The target was a DUF402 domain-containing protein from Nocardioides, and the sequence used may represent just one domain of it.

Target sequence: MSRRSAMMMEPGTRMTLMCYTDTHGYGWQHVDLFVHDASGHELDWVHWEVSGDGPEIADRVTSRVEPSLRRTSEWRHAVSASGMDYWTADASWEDA

The site lay mostly on strands, which supplied Met18, Tyr20, His30, Asp32, Phe34, His36, Leu43, Asp44, Trp45, His47, Ser80, Met84 and Tyr86. Loops added Tyr26, Gly27, Trp28, Glu42 and Ser82. The binder was a nanobody (VHH), numbered here sequentially along its chain rather than by an antibody scheme.

Starting nanobody: EVQLVESGGGLVQAGGSLRLSCVASGIDVSLSLLAWYRQPPGNERDWVATIASRGTFYADSVKGRFTVSRDNAKNTLYLQMNSLEPEDTATYYCWDYYNMIWGQGTLVTVSS

Computed backbone of the complex, before any changes:
């Protein structure tokens, strides 16, 4: 059973991808997928490891690990309060 | 201002137990996605455990030995570490995925 079938269907559900620049082990060696309901409550969280920083590698690894997951927006860059670069983007399952 | 402060680290013999605490301020722990990471000496920071609204998640290396939990009334995240091994020696950090903030860390040393 694919994860995409199990995660479909509730109106207002938001899926967000996140990736980072920190390659020194602060936790940037992965992509996170967050799933929230319409009120912003977290429904699910999964992650997978990546071999480097930033959106290009995040897209490449994500397409290999979850080939049915589609990024549906541009990556949005931000800097955390502690000075860490990160990016977020919207996502959806291809079959949705 | 968001702040995370870890405590509870120390020296412990292999097979022993410790409980780490991460006291949060400026956020509501019940509405956050929080995790423990650890950085062994001279190594990268590795994911340990995450507590989410629907459950808890663990790295394979700590499953069955470590338990993450939270006390919403005290706005505190916990990591109960049992059956400690020398390979668990590291500085342990709490992490808030939404605010992108780390604590200062607490050192755990497991001697054989």
């Amino acid at each position: 059973m694919s994860r995409r079938s199990a995660m479909m269907m509730e109106p207002g559900t938001r899926m967000t991808l996140m990736c980072y620049t920190d390659t020194h082990g602060y936790g940037w060696q992965h992509v996170d997928l967050f799933v929230h309901d319409a009120s912003g409550h977290e429904l699910d969280w999964v992650h997978w490891e990546v071999s480097g920083d930033g959106p290009e590698i995040a897209d490449r690894v994500t397409s290999r690990v979850e080939p049915s997951l589609r990024r549906t927006s541009e990556w949005r860059h931000a800097v955390s309060a502690s000075g860490m670069d990160y990016w977020t983007a919207d996502a959806s399952w291809e079959d949705a | 201002e968001v702040q995370l402060v870890e405590s509870g680290g120390g020296l412990v013999q292999a097979g022993g137990s410790l409980r780490l605490s991460c006291v949060a301020s400026g956020i509501d722990v019940s509405l956050s996605l929080l995790a423990w990471y650890r950085q062994p000496p001279g190594n990268e920071r590795d994911w340990v455990a995450t507590i989410a609204s629907r459950g808890t998640f663990y790295a394979d290396s700590v499953k069955g030995r470590f338990t993450v939990s939270r006390d919403n009334a005290k706005n505190t995240l916990y990591l109960q570490m049992n059956s400690l091994e020398p390979e668990d020696t590291a500085t342990y950090y709490c992490w808030d995925y939404y605010n992108m903030i780390w604590g200062q860390g607490t050192l755990v040393t497991v001697s054989s």

All structures and binding outcomes described here were computed, and none was measured. Each variant was built from the best design so far, the incumbent, and compared with it.

## Variant 1: S53D

S53D was predicted to be deleterious. In the binder's CDR2, Ser53 had hydrogen-bonded to the target's Glu42, with the backbones of both residues taking part. With aspartate there, the nanobody could not be placed reliably on the target. Repulsion between neighboring carboxylates is a plausible cause. The starting design remained the incumbent.

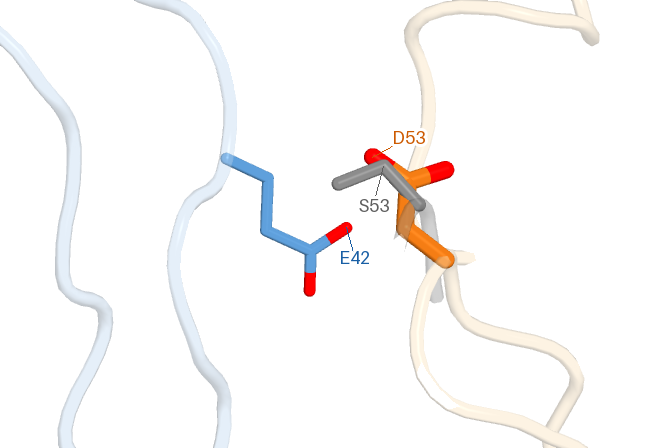
S53D is shown with the target's Glu42, with the old side chain in gray, the new one in orange and the target in blue. Throughout, dashed lines are the polar contacts of just the one model drawn; some don't hold up in repeat predictions, and the text doesn't count them.

## Variant 2: L31M + T50N

L31M + T50N gave a poorer predicted binder and was set aside. Leu31 in CDR1 had made no consistent contact with the target, whereas Thr50 in CDR2 had rested against the target's Trp45. The variant had no dependable modelled arrangement. Asparagine is more polar than threonine and lacks its methyl group, so it may have suited the indole ring less well, although the two changes could not be separated.

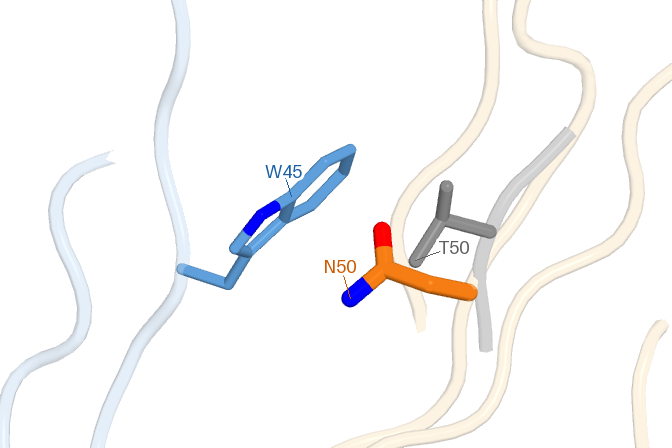
T50N is shown with the target's Trp45.

## Variant 3: W95Y + N99L

W95Y + N99L, both in CDR3, was expected to hurt. The binder's Trp95 had lain against the target's Trp28 and Met84, while Asn99 only grazed the target's Ser80. The new complex was too uncertain to read. Tyrosine offers a smaller ring than tryptophan and may have covered that nonpolar patch less fully, but the leucine could also have been responsible. Neither change was kept.

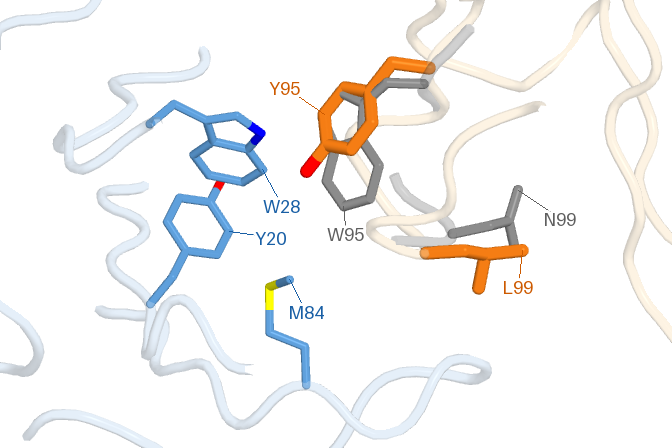
W95Y + N99L is shown with the target's Tyr20, Trp28 and Met84.

## Variant 4: L31A + Y97W

A predicted loss came from L31A + Y97W. The binder's Leu31 had no regular partner on the target, but Tyr97 in CDR3 had nestled among the target's Asp32, Phe34 and Trp45. No trustworthy binding geometry emerged for the variant. The bulkier tryptophan may have crowded that space, or trimming Leu31 may have altered CDR1. The incumbent stood.

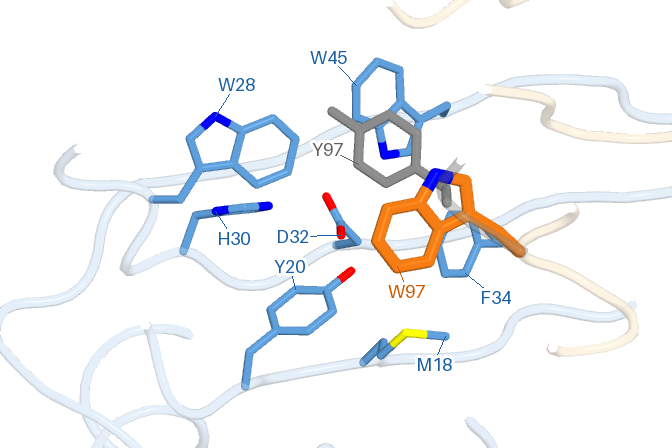
Y97W is shown among the target's Met18, Tyr20, Trp28, His30, Asp32, Phe34 and Trp45.

## Variant 5: A52G + M100L

A52G + M100L was predicted to be strongly beneficial. Position 52 in CDR2 only brushed the target's Glu42, whether alanine or glycine. In CDR3, Met100 had reached the target's Met18, Tyr20, Met84 and Tyr86. Leu100 kept Met84 and Tyr86, gave up Met18 and Tyr20, and picked up Ser80. Around Glu42, the binder's Leu33 gained a contact and Tyr98 a hydrogen bond, while Ser53 lost one of its hydrogen bonds.

Leucine is hydrophobic like methionine but less flexible, and glycine permits backbone shapes that are difficult for alanine. Either could have improved the fit, so the credit belonged to the pair. Both changes entered the new incumbent.

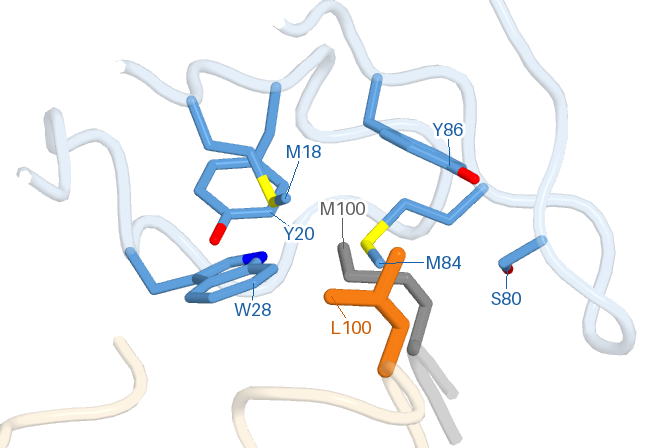
M100L is shown with the target's Met18, Tyr20, Trp28, Ser80, Met84 and Tyr86.

## Variant 6: F57Y

F57Y brought a predicted gain and was carried forward. The CDR2 ring lay against the target's Trp45 both before and after the change. Elsewhere, the binder's Ser53 recovered its hydrogen bond to the target's Glu42, while Leu33 and Tyr98 let go of that residue. Tyrosine preserves the aromatic surface and adds a hydroxyl, which may suit this acidic edge of the site, but the contacts did not clearly explain the gain.

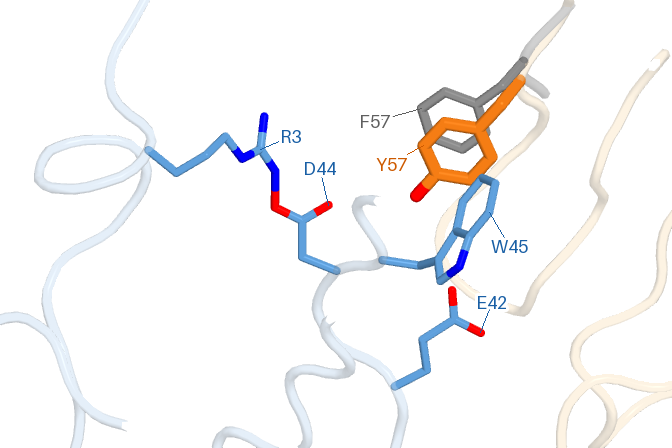
F57Y is shown with the target's Arg3, Glu42, Asp44 and Trp45.

## Variant 7: S53A

S53A made a better predicted binder. The binder's Ser53 had engaged the target's Glu42 through both its hydroxyl and its backbone. Ala53 retained a backbone hydrogen bond and settled against Glu42, and the binder's Tyr98 regained its own hydrogen bond to that glutamate. The hydroxyl thus appeared dispensable, perhaps because a small, uncharged side chain let Tyr98 satisfy the carboxylate instead. The incumbent now carried A52G + S53A + F57Y + M100L.

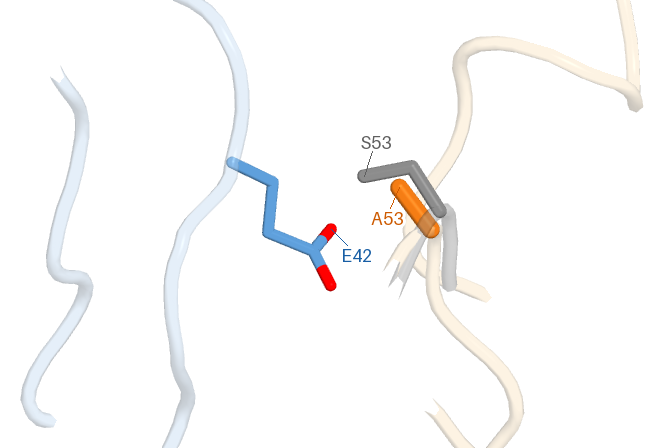
S53A is shown with the target's Glu42.

## Variant 8: G52R + Y57F

G52R + Y57F was predicted to be severely damaging and was discarded. In the incumbent, Gly52 skimmed the target's Glu42, and Tyr57 both leaned on the target's Trp45 and by now hydrogen-bonded to its Asp44. The variant could not be positioned with confidence. Phenylalanine cannot make that hydrogen bond and had already fared worse than tyrosine. Arginine, despite a charge complementary to Glu42, may also have been too large for the place of a glycine.

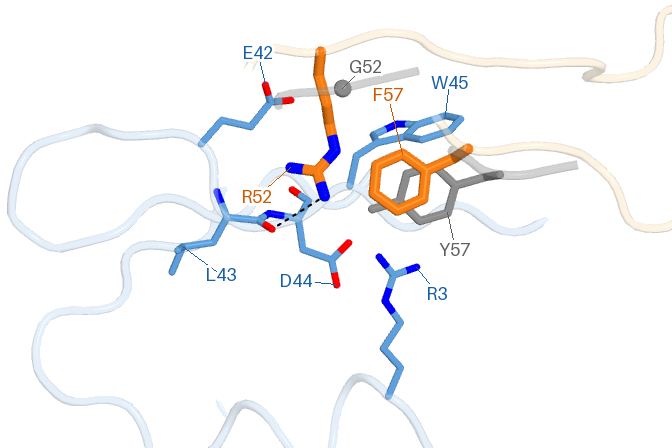
G52R + Y57F is shown with the target's Arg3, Glu42, Leu43, Asp44 and Trp45.

## Variant 9: Y57W + Y98E

A large predicted loss followed Y57W + Y98E. The binder's Tyr57 had linked the target's Asp44 and Trp45. Tyr98 in CDR3 had touched the target's Phe34 and His36 and hydrogen-bonded to His36 and Glu42. The modelled complex became unreliable. Tryptophan lacks the hydroxyl that could reach Asp44, and glutamate removes a ring while bringing negative charge near Glu42. Either could have mattered, and both were dropped.

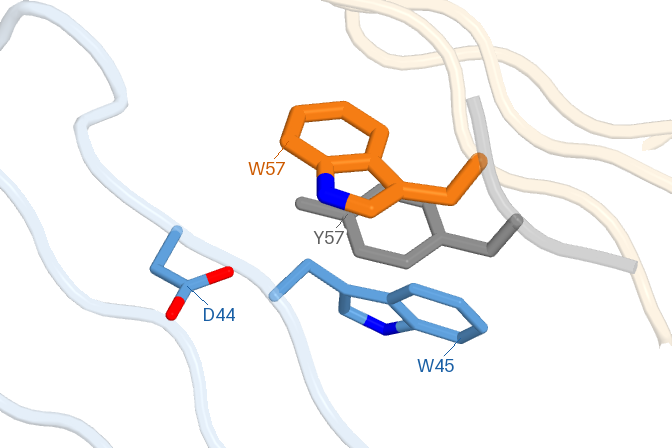
Y57W is shown with the target's Asp44 and Trp45.

## Variant 10: Y98A

Y98A was expected to hurt greatly. Where the binder's tyrosine had bridged the target's Phe34, His36 and Glu42, alanine made no lasting contact, and the binder's Ala53 also lost its close fit against Glu42. This lone change suggested that Tyr98 was an anchor, its ring supplying surface contact and its hydroxyl supplying hydrogen bonds. Tyr98 stayed.

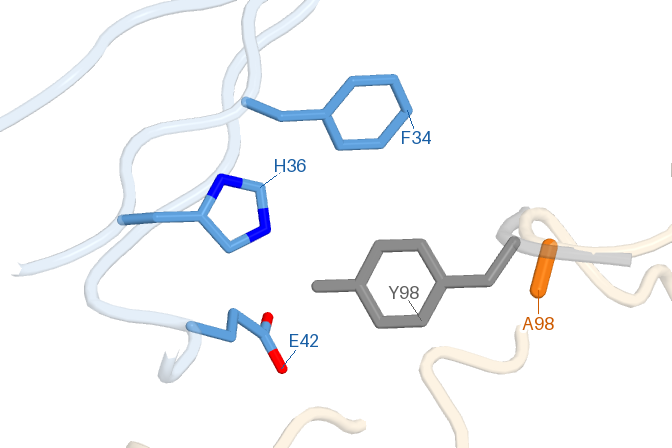
Y98A is shown with the target's Phe34, His36 and Glu42.

## Variant 11: G52S

G52S yielded a much poorer predicted binder. Like glycine, serine hardly met the target's Glu42, so the differences lay elsewhere. The binder's Ala53 no longer nestled against Glu42, and the hydrogen bonds from Tyr57 to the target's Asp44 and from Tyr98 to Glu42 disappeared. Leu100 gained contact with the target's Met18. Glycine, which was retained, may have allowed a CDR2 shape that positioned the neighboring residues well.

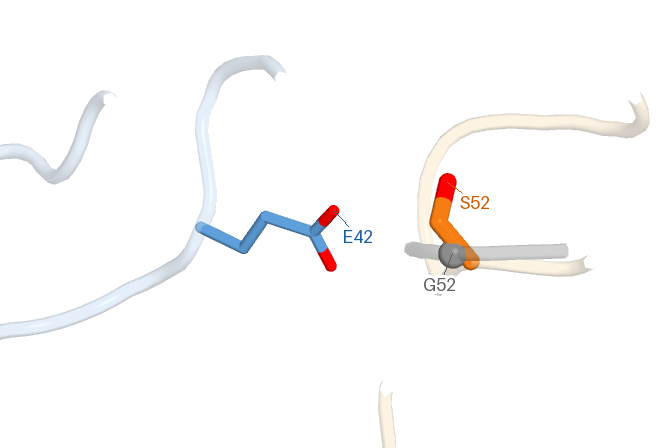
G52S is shown with the target's Glu42.

## Variant 12: T50Q

T50Q was predicted to be highly deleterious and was not adopted. The binder's Thr50 had sat against the target's Trp45, and with glutamine no convincing complex was obtained. A longer side chain ending in a polar amide probably fitted poorly where the compact threonine had met the ring.

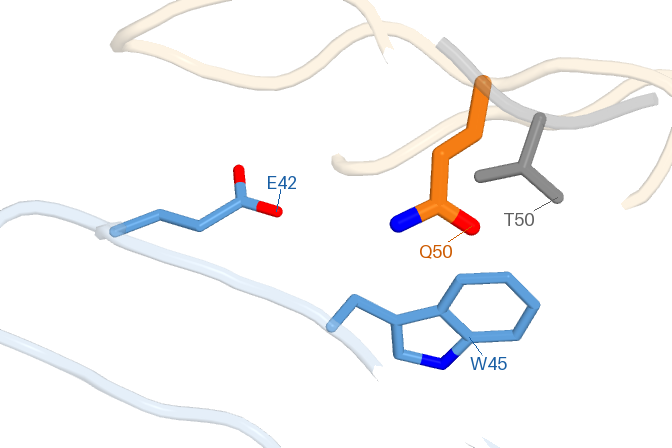
T50Q is shown with the target's Glu42 and Trp45.

## Variant 13: R54Y + L100N

R54Y + L100N produced a steep predicted loss. In the incumbent, Arg54 of CDR2 hydrogen-bonded to the backbone of the target's Glu42 and lay along Leu43, while Leu100 contacted the target's Ser80, Met84 and Tyr86. The variant's placement was uncertain. Tyrosine removed a positive charge beside an acidic stretch, and asparagine put a polar group on a largely hydrophobic patch. Their effects could not be told apart, and the incumbent was unchanged.

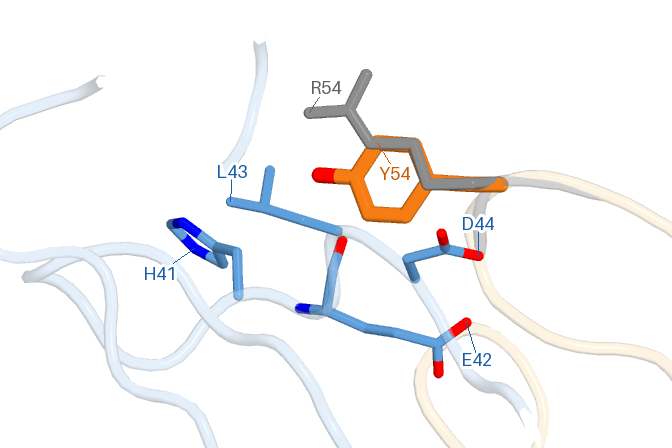
R54Y is shown with the target's His41, Glu42, Leu43 and Asp44, with the variant laid onto the earlier design's pose.

## Variant 14: L33V

L33V was predicted to be very damaging. Leu33 in CDR1 had touched both Phe34 and Trp45 of the target, and with valine the nanobody found no well-defined position. Valine is also hydrophobic, but it is shorter and branches closer to the backbone, so it may have failed to reach those rings. Leucine was kept.

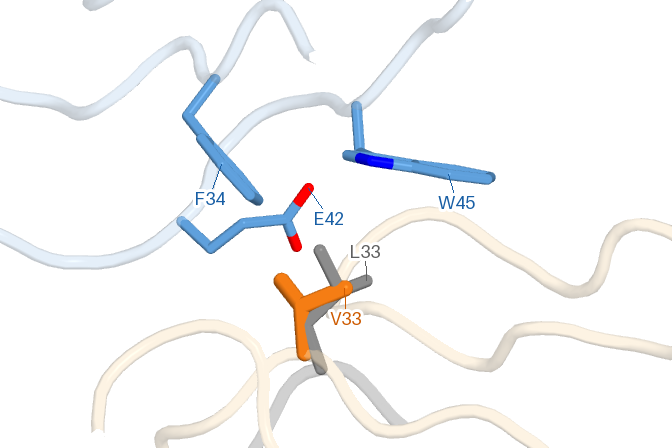
L33V is shown with the target's Phe34, Glu42 and Trp45.

## Variant 15: T50M

With T50M, the design became a far poorer predicted binder and was rejected. The contact that the binder's Thr50 made with the target's Trp45 gave way to a complex too doubtful to interpret. Methionine usually suits aromatic neighbors, so the result pointed to limited room rather than polarity alone.

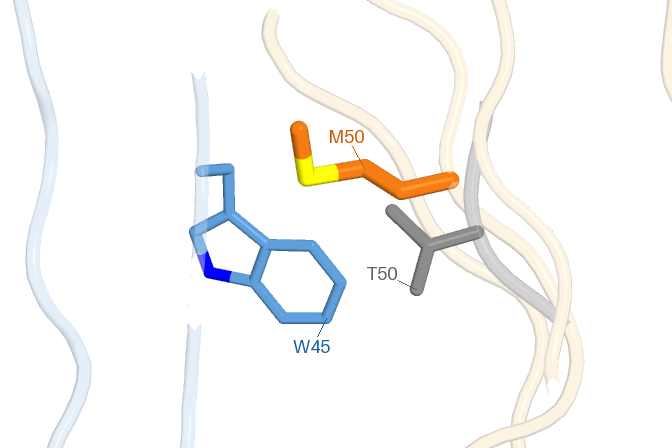
T50M is shown with the target's Trp45.

## Variant 16: G52S + A53R

G52S + A53R was expected to hurt substantially. Unlike Gly52, the binder's Ser52 hydrogen-bonded to the target's Glu42. Arg53 kept the backbone hydrogen bond to Glu42 but not alanine's snug contact. The binder's Arg54 gained a salt bridge with the target's Asp44 and a hydrogen bond to the Leu43 backbone, and Leu100 shifted from the target's Met84 toward Tyr20. Meanwhile, the binder's Tyr98 lost its packing against His36 and its hydrogen bond to Glu42.

The new polar contacts apparently did not make up for these losses. Since G52S alone had already been a large predicted loss, the arginine's own effect remained unclear. Neither change was retained.

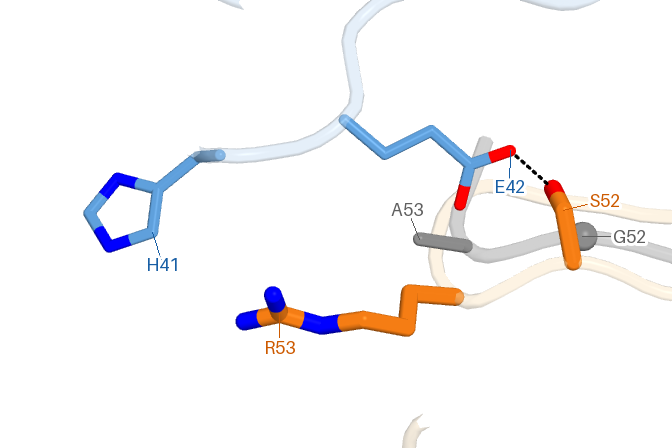
G52S + A53R is shown with the target's His41 and Glu42.

## Variant 17: T50L

T50L was a major predicted loss. Leucine met the target's Trp45 just as threonine had, but the binder's Leu33 lost that ring, Ala53 lost its packing against the target's Glu42, and Tyr57 lost its hydrogen bond to Asp44. Tyr97 gained a hydrogen bond to the target's Asp32, and Leu100 reached Met18. The bulkier residue seemed to displace its neighbors, consistent with the other replacements at position 50, so threonine remained.

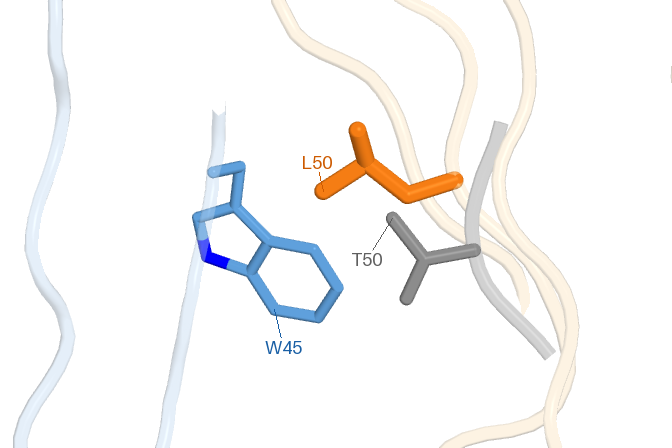
T50L is shown with the target's Trp45.

## The resulting design

The best design overall was variant 7, carrying A52G + S53A + F57Y + M100L. It was a far better predicted binder than the start, although its modelled interface was only moderately confident.

Final nanobody: EVQLVESGGGLVQAGGSLRLSCVASGIDVSLSLLAWYRQPPGNERDWVATIGARGTYYADSVKGRFTVSRDNAKNTLYLQMNSLEPEDTATYYCWDYYNLIWGQGTLVTVSS

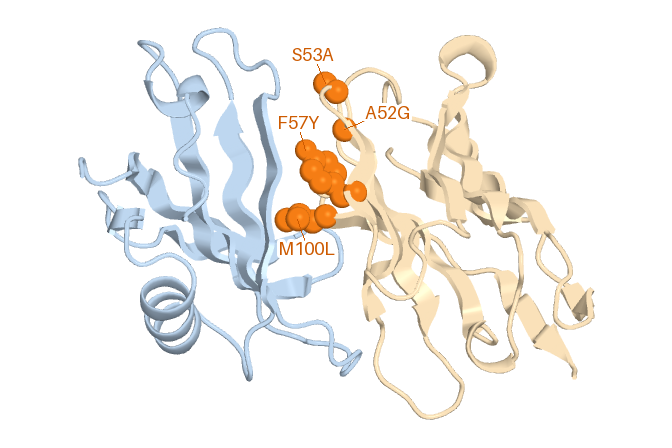
The whole final complex is shown with the target in pale blue, the binder in pale orange and the side chains that differ from the start as orange spheres.

## What the predictions favored

The predictions favored closely fitted side chains around the target's Trp45 and Phe34. The binder's Leu33, Trp47, Thr50, Tyr57 and Tyr97 surrounded Trp45, with position 33 apparently needing leucine's reach and position 50 threonine's compactness. Along the target's Glu42 and Asp44, they favored glycine at binder position 52, alanine at 53, and tyrosines at 57 and 98 that combined ring contacts with hydrogen bonds.

Around the target's Met84, the favored design used the large ring of Trp95 and the hydrophobic Leu100, although these positions, like Arg54 and Tyr97, were changed only in pairs. The binder's framework residues Glu44, Arg45 and Trp102 met the target's loop from Tyr26 to Trp28 but, like Trp47, were never varied.

The predictions argued against acidic residues near Glu42, larger residues at binder positions 50 and 52, a shorter one at 33, and removal of the Tyr98 ring. Added hydrogen bonds or salt bridges were not enough when the existing fit around them was disturbed.